Side-chain changes in a nanobody directed at a Lentzea guizhouensis peptidase M41 domain

The target is a peptidase M41 domain-containing protein from Lentzea guizhouensis, and the sequence used here may represent only one of its domains. The binding site is largely helical. It presents hydrophobic and aromatic side chains interspersed with acidic residues and arginines, and includes a short loop. The binder is a nanobody (VHH) of 122 residues.

Target sequence: MMLNVSRRQSRQIELLTPAHHEAGHAVILVDGGISVESVQLFKSERGASRPYWGHVSTGLEVEECSRQQLEVCGVCAFAGAEAEAFYLMLVGFTQAEALDLAYSGAEDDLATLFREVLPRLRLQPEYLRSSAANAVHAQWPRIERIAAVLAVRMQVGPRDLG

Starting nanobody sequence: QVQLQESGGGLVQAGGSLRLSCAVSGSISSIFALGWYRQAPGKQREFVASILNDGSTGYRDSVKGRFTISRDNAKNTVYLQMNSLKPEDTAVYYCNAFELSFDGGLKIRSYWGQGTQVTVSS

This is the structural model for those sequences.
């Protein structure tokens, strides 16, 4: 049992973990009607604590968002970590381990939520997180497909998300 | 495990100023964001301002330029300086702490103070 956990920290997990994080963001945005220009993975510099990191690009400015779009952005702030945690649980991490790992990498997402999105919403962070978890589960086949493509190609565009 | 105590509310004339304080005690190291919300009678609680553990701030658009959130780490106190007050700022103001902790498992939780009344007349 303990040996299976160690094997699951292979190079594949190191790549697919951020791939699912970014796919969670992208799919939730697209499902909510927000266009995604690209999703990219990058290899970290040698010695970095995480071998890969990612980025989702939209053309959307906070000032231009409708209230519905702001709610989608709020849900999205949690969707990366929720997708990452769900992937980690599927490869054998406990729920506690998976959530700890996923949310340790979500501080920038949450900082953006607090600085840019929450000031313009009436919704509480706990509600947005619950919505993200539900949306990630509902969209899991799509998230998993996009993450797999992203892990191979290091980038996806609108044709892949469609 | 986090306790919040607000003070500094009161009655003030339109155009005046108040400074709210919130003393924070308990498990402070796990707090990701401190902030202020407000609730007027018959209305939903709404975000006013936040300050994150890295010092960055966020404000509701209707209070930008009039309100300033700040933090004194030595006193574990967060402040809301409210200037150019308007009757529509009348509400109970609540201090809020948002916990994000990984020690002993993931904990995502909000804590709330009891609230302090701010009344802006005429």

Every structure and binding outcome described here is a computational prediction, not a measurement. Residues are numbered sequentially along each chain, without an antibody numbering scheme.

In the starting model, the nanobody's CDR1, CDR2 and the beginning of CDR3 gather around target Phe114, while the rest of CDR3 lies along Tyr103 and its neighbours. Framework residues meet the target from Leu118 to Gln124. Each round introduces a mutation into the reference, which is the best design up to that point and initially the starting nanobody.

Carrying F32K, the binder is predicted to bind far worse than the reference. In CDR1, Phe32 lies against target Glu107, Leu110, Ala111 and Phe114, whereas the lysine variant yields no reliable placement on the target. Although lysine could in principle pair with Glu107, most of this patch is nonpolar, and a flexible, charged side chain is probably a poor substitute for the ring. Phe32 is retained.

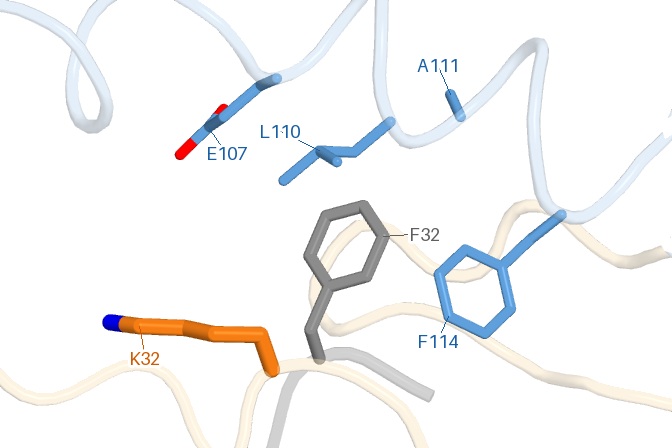
F32K beside target Glu107, Leu110, Ala111 and Phe114, with the old side chain in gray, the new one in orange and target residues in blue. These views use one predicted model apiece and draw its polar contacts as dashes; a bond that most other predictions lack is treated as absent in the text.

In the presence of I108M, predicted binding is greatly enhanced. Ile108 of CDR3 touches target Tyr103 and Arg129, and methionine keeps both contacts while also reaching Phe78. Its longer, unbranched side chain plausibly fits further in among the aromatic rings. Elsewhere, binder Glu46 gains a salt bridge to target Arg122, and binder Leu100 loses contact with Tyr103. The I108M design becomes the reference.

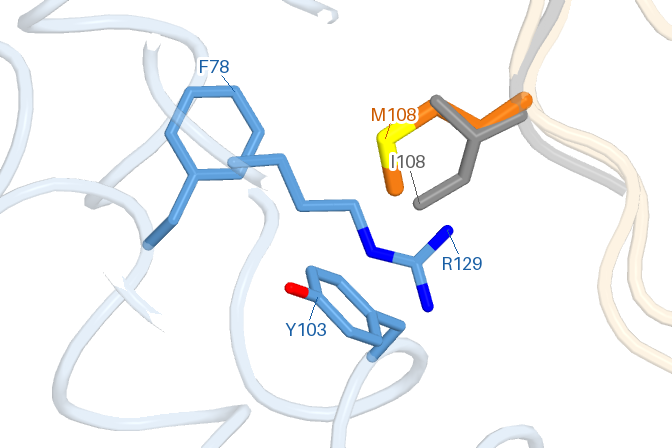
I108M with target Phe78, Tyr103 and Arg129.

There is reason to expect that G58A makes binding much weaker. Gly58 of CDR2 only grazes target Phe114, Arg115 and Pro119. The added methyl group presses on Arg115, and in CDR3 the backbone hydrogen bond from Leu106 to target Asp100 disappears. Glycine may be needed to let the two surfaces approach closely, so that even a small addition shifts the binder. The mutation is discarded.

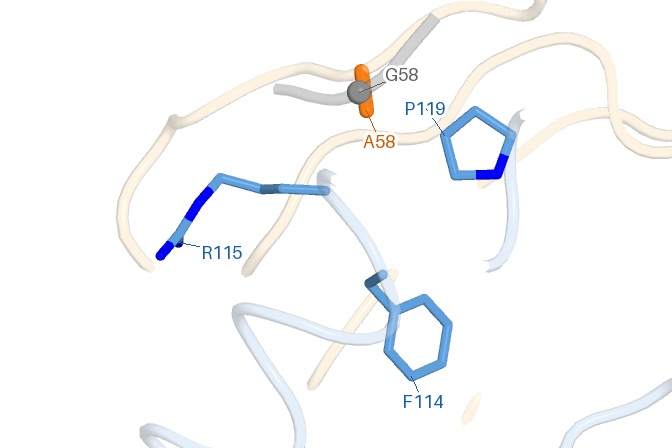
G58A with target Phe114, Arg115 and Pro119.

With R109Y, the binder is predicted to bind worse than the reference. Position 109 in CDR3 makes only marginal contact with target Glu126, whether it holds arginine or tyrosine, so the contacts do not explain the decline. One possibility is that the arginine offers a longer-range attraction to the glutamate that a neutral ring cannot. Arg109 stays.

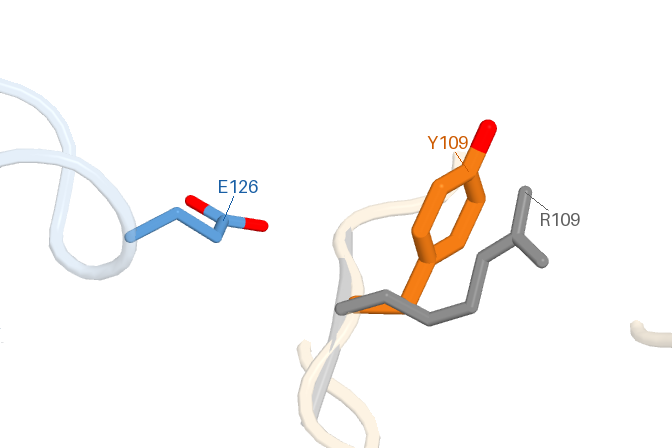
R109Y near target Glu126.

In the presence of S50L, modelled binding is greatly diminished. Ser50 of CDR2 scarcely reaches target Phe114, while leucine rests against it. Binder Gln44 and Ser56 gain hydrogen bonds to target Arg122 and Arg115, respectively. However, the framework salt bridges from Glu46 to Arg122 and from Asp61 to Arg120 are lost, as is the contact of binder Phe47 with target Leu118. The extra bulk seems to pry the framework away from its position, and serine is kept.

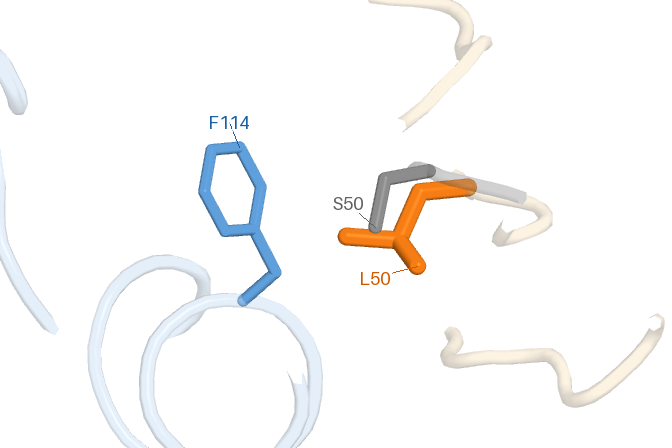
S50L beside target Phe114.

F98A is expected to make binding much weaker. Phe98 of CDR3 sits against target Phe114 and Pro125, and with alanine the complex can no longer be modelled with confidence. The ring probably fills the space between these two nonpolar residues, which a methyl group cannot span. The reference keeps Phe98.

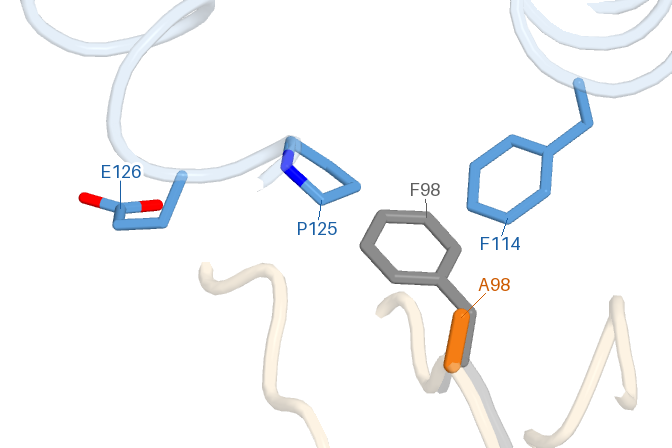
F98A with target Phe114, Pro125 and Glu126.

Carrying T57E, the binder is predicted to bind far worse than the reference. Both threonine and glutamate at this CDR2 position lie at the very edge of contact with target Arg115, and no salt bridge forms despite the opposite charges. The contacts leave the size of the loss unexplained, although threonine may better support the local backbone conformation. Thr57 remains.

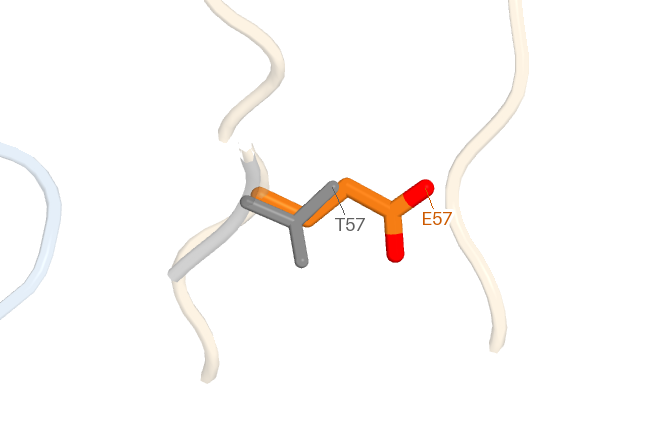
T57E, with no target residue near enough to be drawn.

In the presence of R109W, computed binding is sharply reduced. Like the arginine it replaces, tryptophan merely brushes target Glu126. Both aromatic substitutions at this position thus remove a positive charge without gaining any packing. The lost charge could account for their shared direction, but the contacts do not show why tryptophan fares worse than tyrosine. Arg109 is again retained.

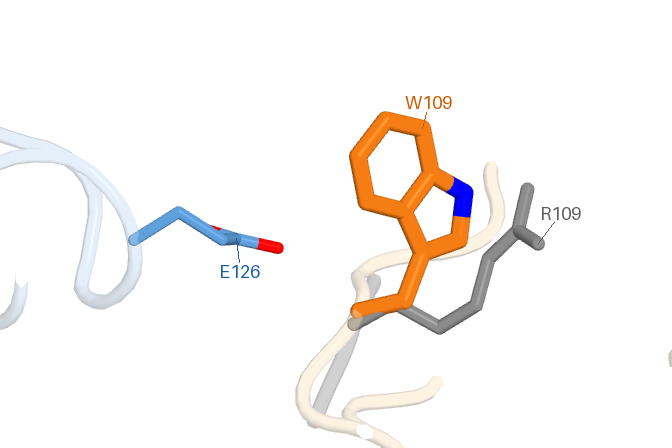
R109W near target Glu126.

There is reason to expect that A33I greatly weakens binding. Ala33 of CDR1 already lies directly against target Phe114, and the isoleucine variant has no dependable binding geometry. A larger, branched side chain probably cannot fit here, even though it is hydrophobic. Together with S50L, this suggests that there is little spare room around Phe114. Alanine is kept.

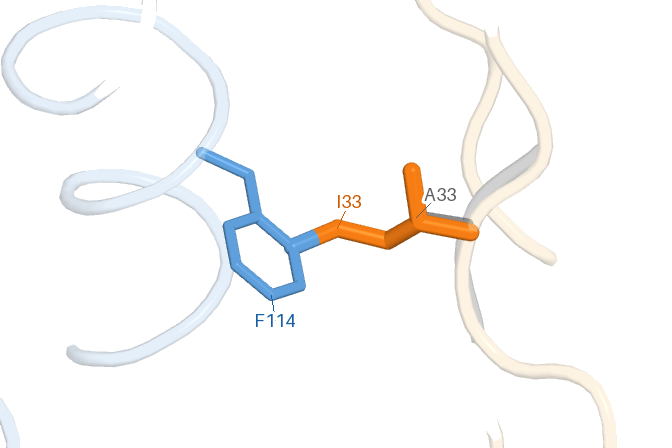
A33I beside target Phe114.

With L106V, the binder is predicted to bind far worse than the reference. Leu106 of CDR3 contacts target Leu99 and Tyr103, and its backbone forms a hydrogen bond with Asp100. Valine gives up all of these and lies against Glu107 instead. Binder Phe32 also loses target Glu107 and Ala111, while binder Phe98 picks up Glu126. The shorter, β-branched residue appears to rearrange the loop and disturb the fit beyond it. The mutation is not carried forward.

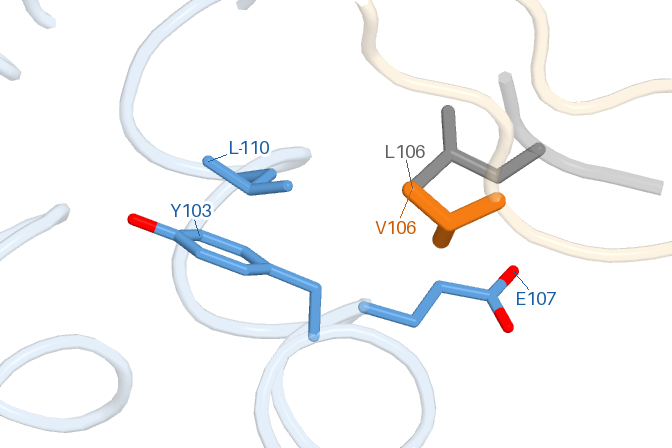
L106V with target Tyr103, Glu107 and Leu110, showing the old binder superimposed on the new pose.

In the presence of L106F, predicted binding is enhanced. Phenylalanine preserves the leucine's contacts with target Leu99 and Tyr103 and also lies against Asp100, although the backbone hydrogen bond to that residue is lost. The broad ring presumably covers enough of the helix to outweigh this loss. The design with I108M/L106F becomes the reference.

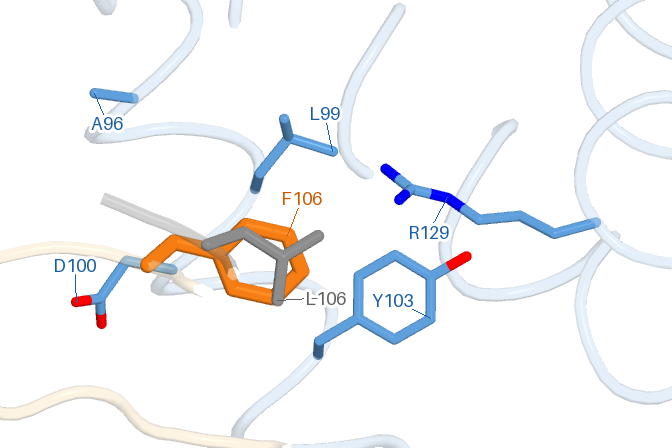
L106F with target Ala96, Leu99, Asp100, Tyr103 and Arg129.

S56A is expected to make binding weaker. This CDR2 residue rests against target Arg115 as either serine or alanine, so the contacts offer no clear cause. The hydroxyl group may suit the polar surroundings of the arginine better than a bare methyl group does. Ser56 stays in place.

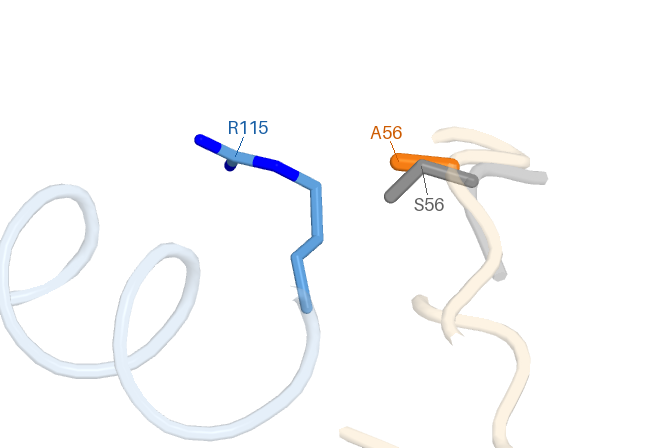
S56A beside target Arg115.

Carrying Y59H, the binder is predicted to bind much like the reference. Either ring at this CDR2 position only skims target Pro119, which probably explains the tolerance. A hydrogen bond appears between binder Ser50 and the backbone of target Phe114, but brings no evident benefit. The reference is unchanged.

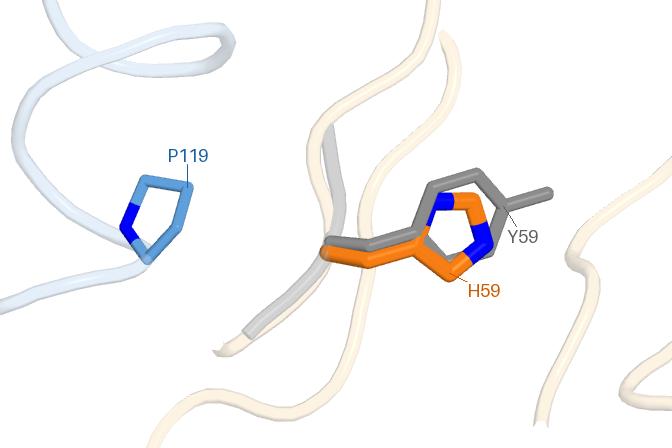
Y59H near target Pro119.

In the presence of F102T, modelled binding is enhanced. Phe102 of CDR3 contacts target Asp100, Tyr103 and Ser104, and threonine keeps only the latter two. Meanwhile, the backbones of binder Asp103 and Gly104 form hydrogen bonds with target Asp100, and binder Leu100 regains its contact with target Tyr103. Removing the ring seems to let the loop settle against the helix and offer polar partners to the aspartate. The design with I108M/L106F/F102T becomes the reference.

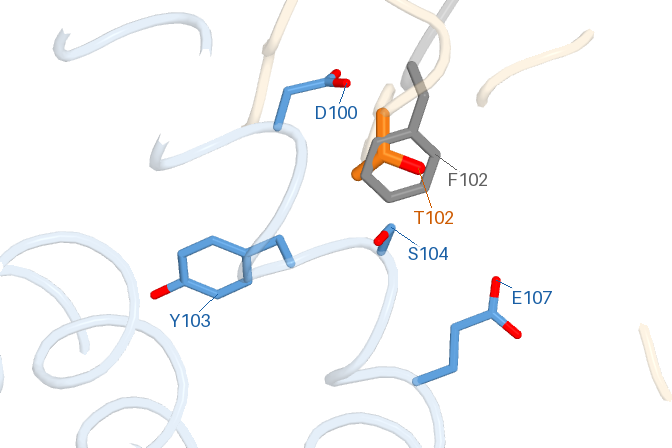
F102T with target Asp100, Tyr103, Ser104 and Glu107.

There is reason to expect that I28T leaves binding about as strong as before. Neither isoleucine nor threonine at this CDR1 position makes a persistent contact with the target, so the change in polarity probably matters little. The hydrogen bond from binder Ser50 to the backbone of target Phe114 appears here too, again without a detectable advantage. The mutation is not adopted.

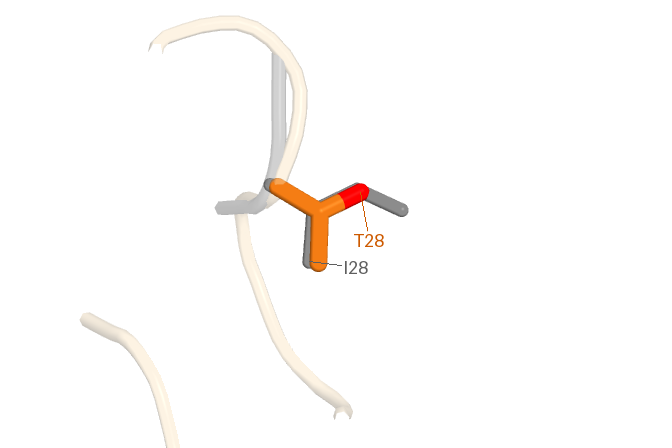
I28T, with no target residue close enough to be shown.

With F106S, the binder is predicted to bind worse than the reference. In the current reference, Phe106 lies against target Leu99, Asp100, Tyr103 and Arg129. Serine still touches Leu99 and Tyr103, and the residue forms hydrogen bonds with Asp100, Arg129 and the backbone of Leu99. Binder Gly105 gains a backbone hydrogen bond to target Asp100 as binder Asp103 loses its own, and binder Thr102 parts from target Ser104. The new polar contacts apparently cannot replace the ring's coverage, consistent with both smaller residues, valine and serine, faring poorly here. Phe106 is retained.

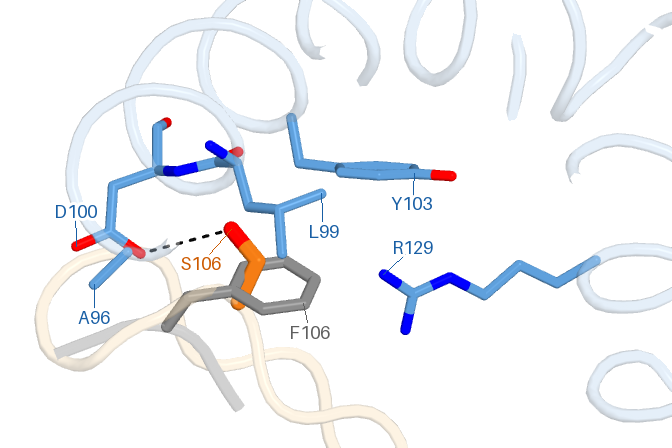
F106S with target Ala96, Leu99, Asp100, Tyr103 and Arg129.

In the presence of Y59F, predicted binding is essentially unaffected. Phenylalanine is as peripheral to target Pro119 as tyrosine is, and binder Leu100 loses its contact with target Tyr103 at no apparent cost. As with histidine, the result suggests that the tyrosine hydroxyl contributes little. Tyr59 remains.

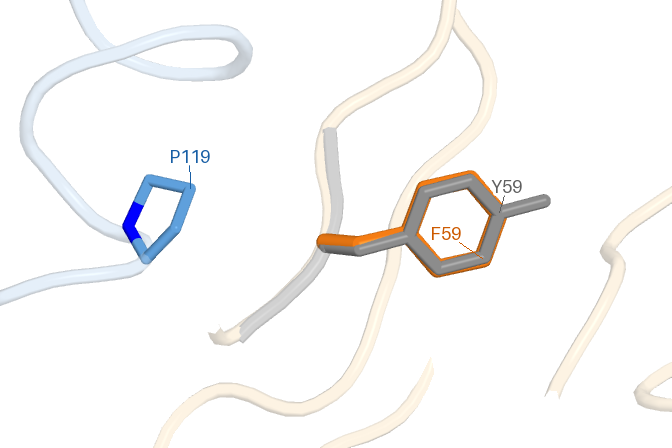
Y59F near target Pro119.

The best design overall carries I108M/L106F/F102T, all in CDR3. Its interface is modelled with confidence, and it is predicted to bind far better than the starting nanobody.

Final nanobody sequence: QVQLQESGGGLVQAGGSLRLSCAVSGSISSIFALGWYRQAPGKQREFVASILNDGSTGYRDSVKGRFTISRDNAKNTVYLQMNSLKPEDTAVYYCNAFELSTDGGFKMRSYWGQGTQVTVSS

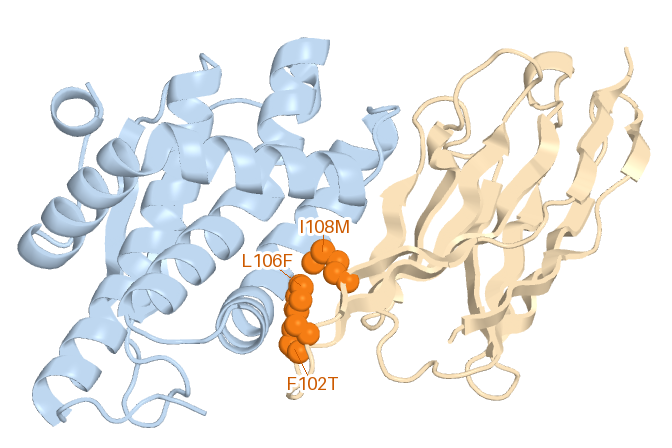
The whole final complex, with the target in pale blue, the binder in pale orange and the side chains that differ from the start as orange spheres.

Taken together, the predictions favor a binder that covers two largely nonpolar patches with closely fitted side chains. Around target Phe114, they favor aromatic rings at binder positions 32 and 98, with small residues beside them, namely Ala33, Ser50 and Gly58. Around target Tyr103, they favor a long, flexible methionine at 108 that reaches Phe78, and a broad phenylalanine at 106. A compact threonine is preferred to phenylalanine at 102, probably because it lets the CDR3 backbone engage target Asp100.

At the margins, the predictions favor keeping binder Ser56, Thr57 and Arg109, for reasons the contacts do not settle, while positions 28 and 59 tolerate the substitutions tried. The final model also holds salt bridges from binder Glu46 and Asp61 to target Arg122 and Arg120, and hydrogen bonds from binder Ser110 to target Glu126, although none of these positions is tested directly. The changes to avoid are added bulk at 33, 50 or 58, removal of the rings at 32 or 98, a small residue at 106, glutamate at 57 and an aromatic residue at 109. On this surface, a new contact or hydrogen bond is predicted to help only when the surrounding fit can accommodate it.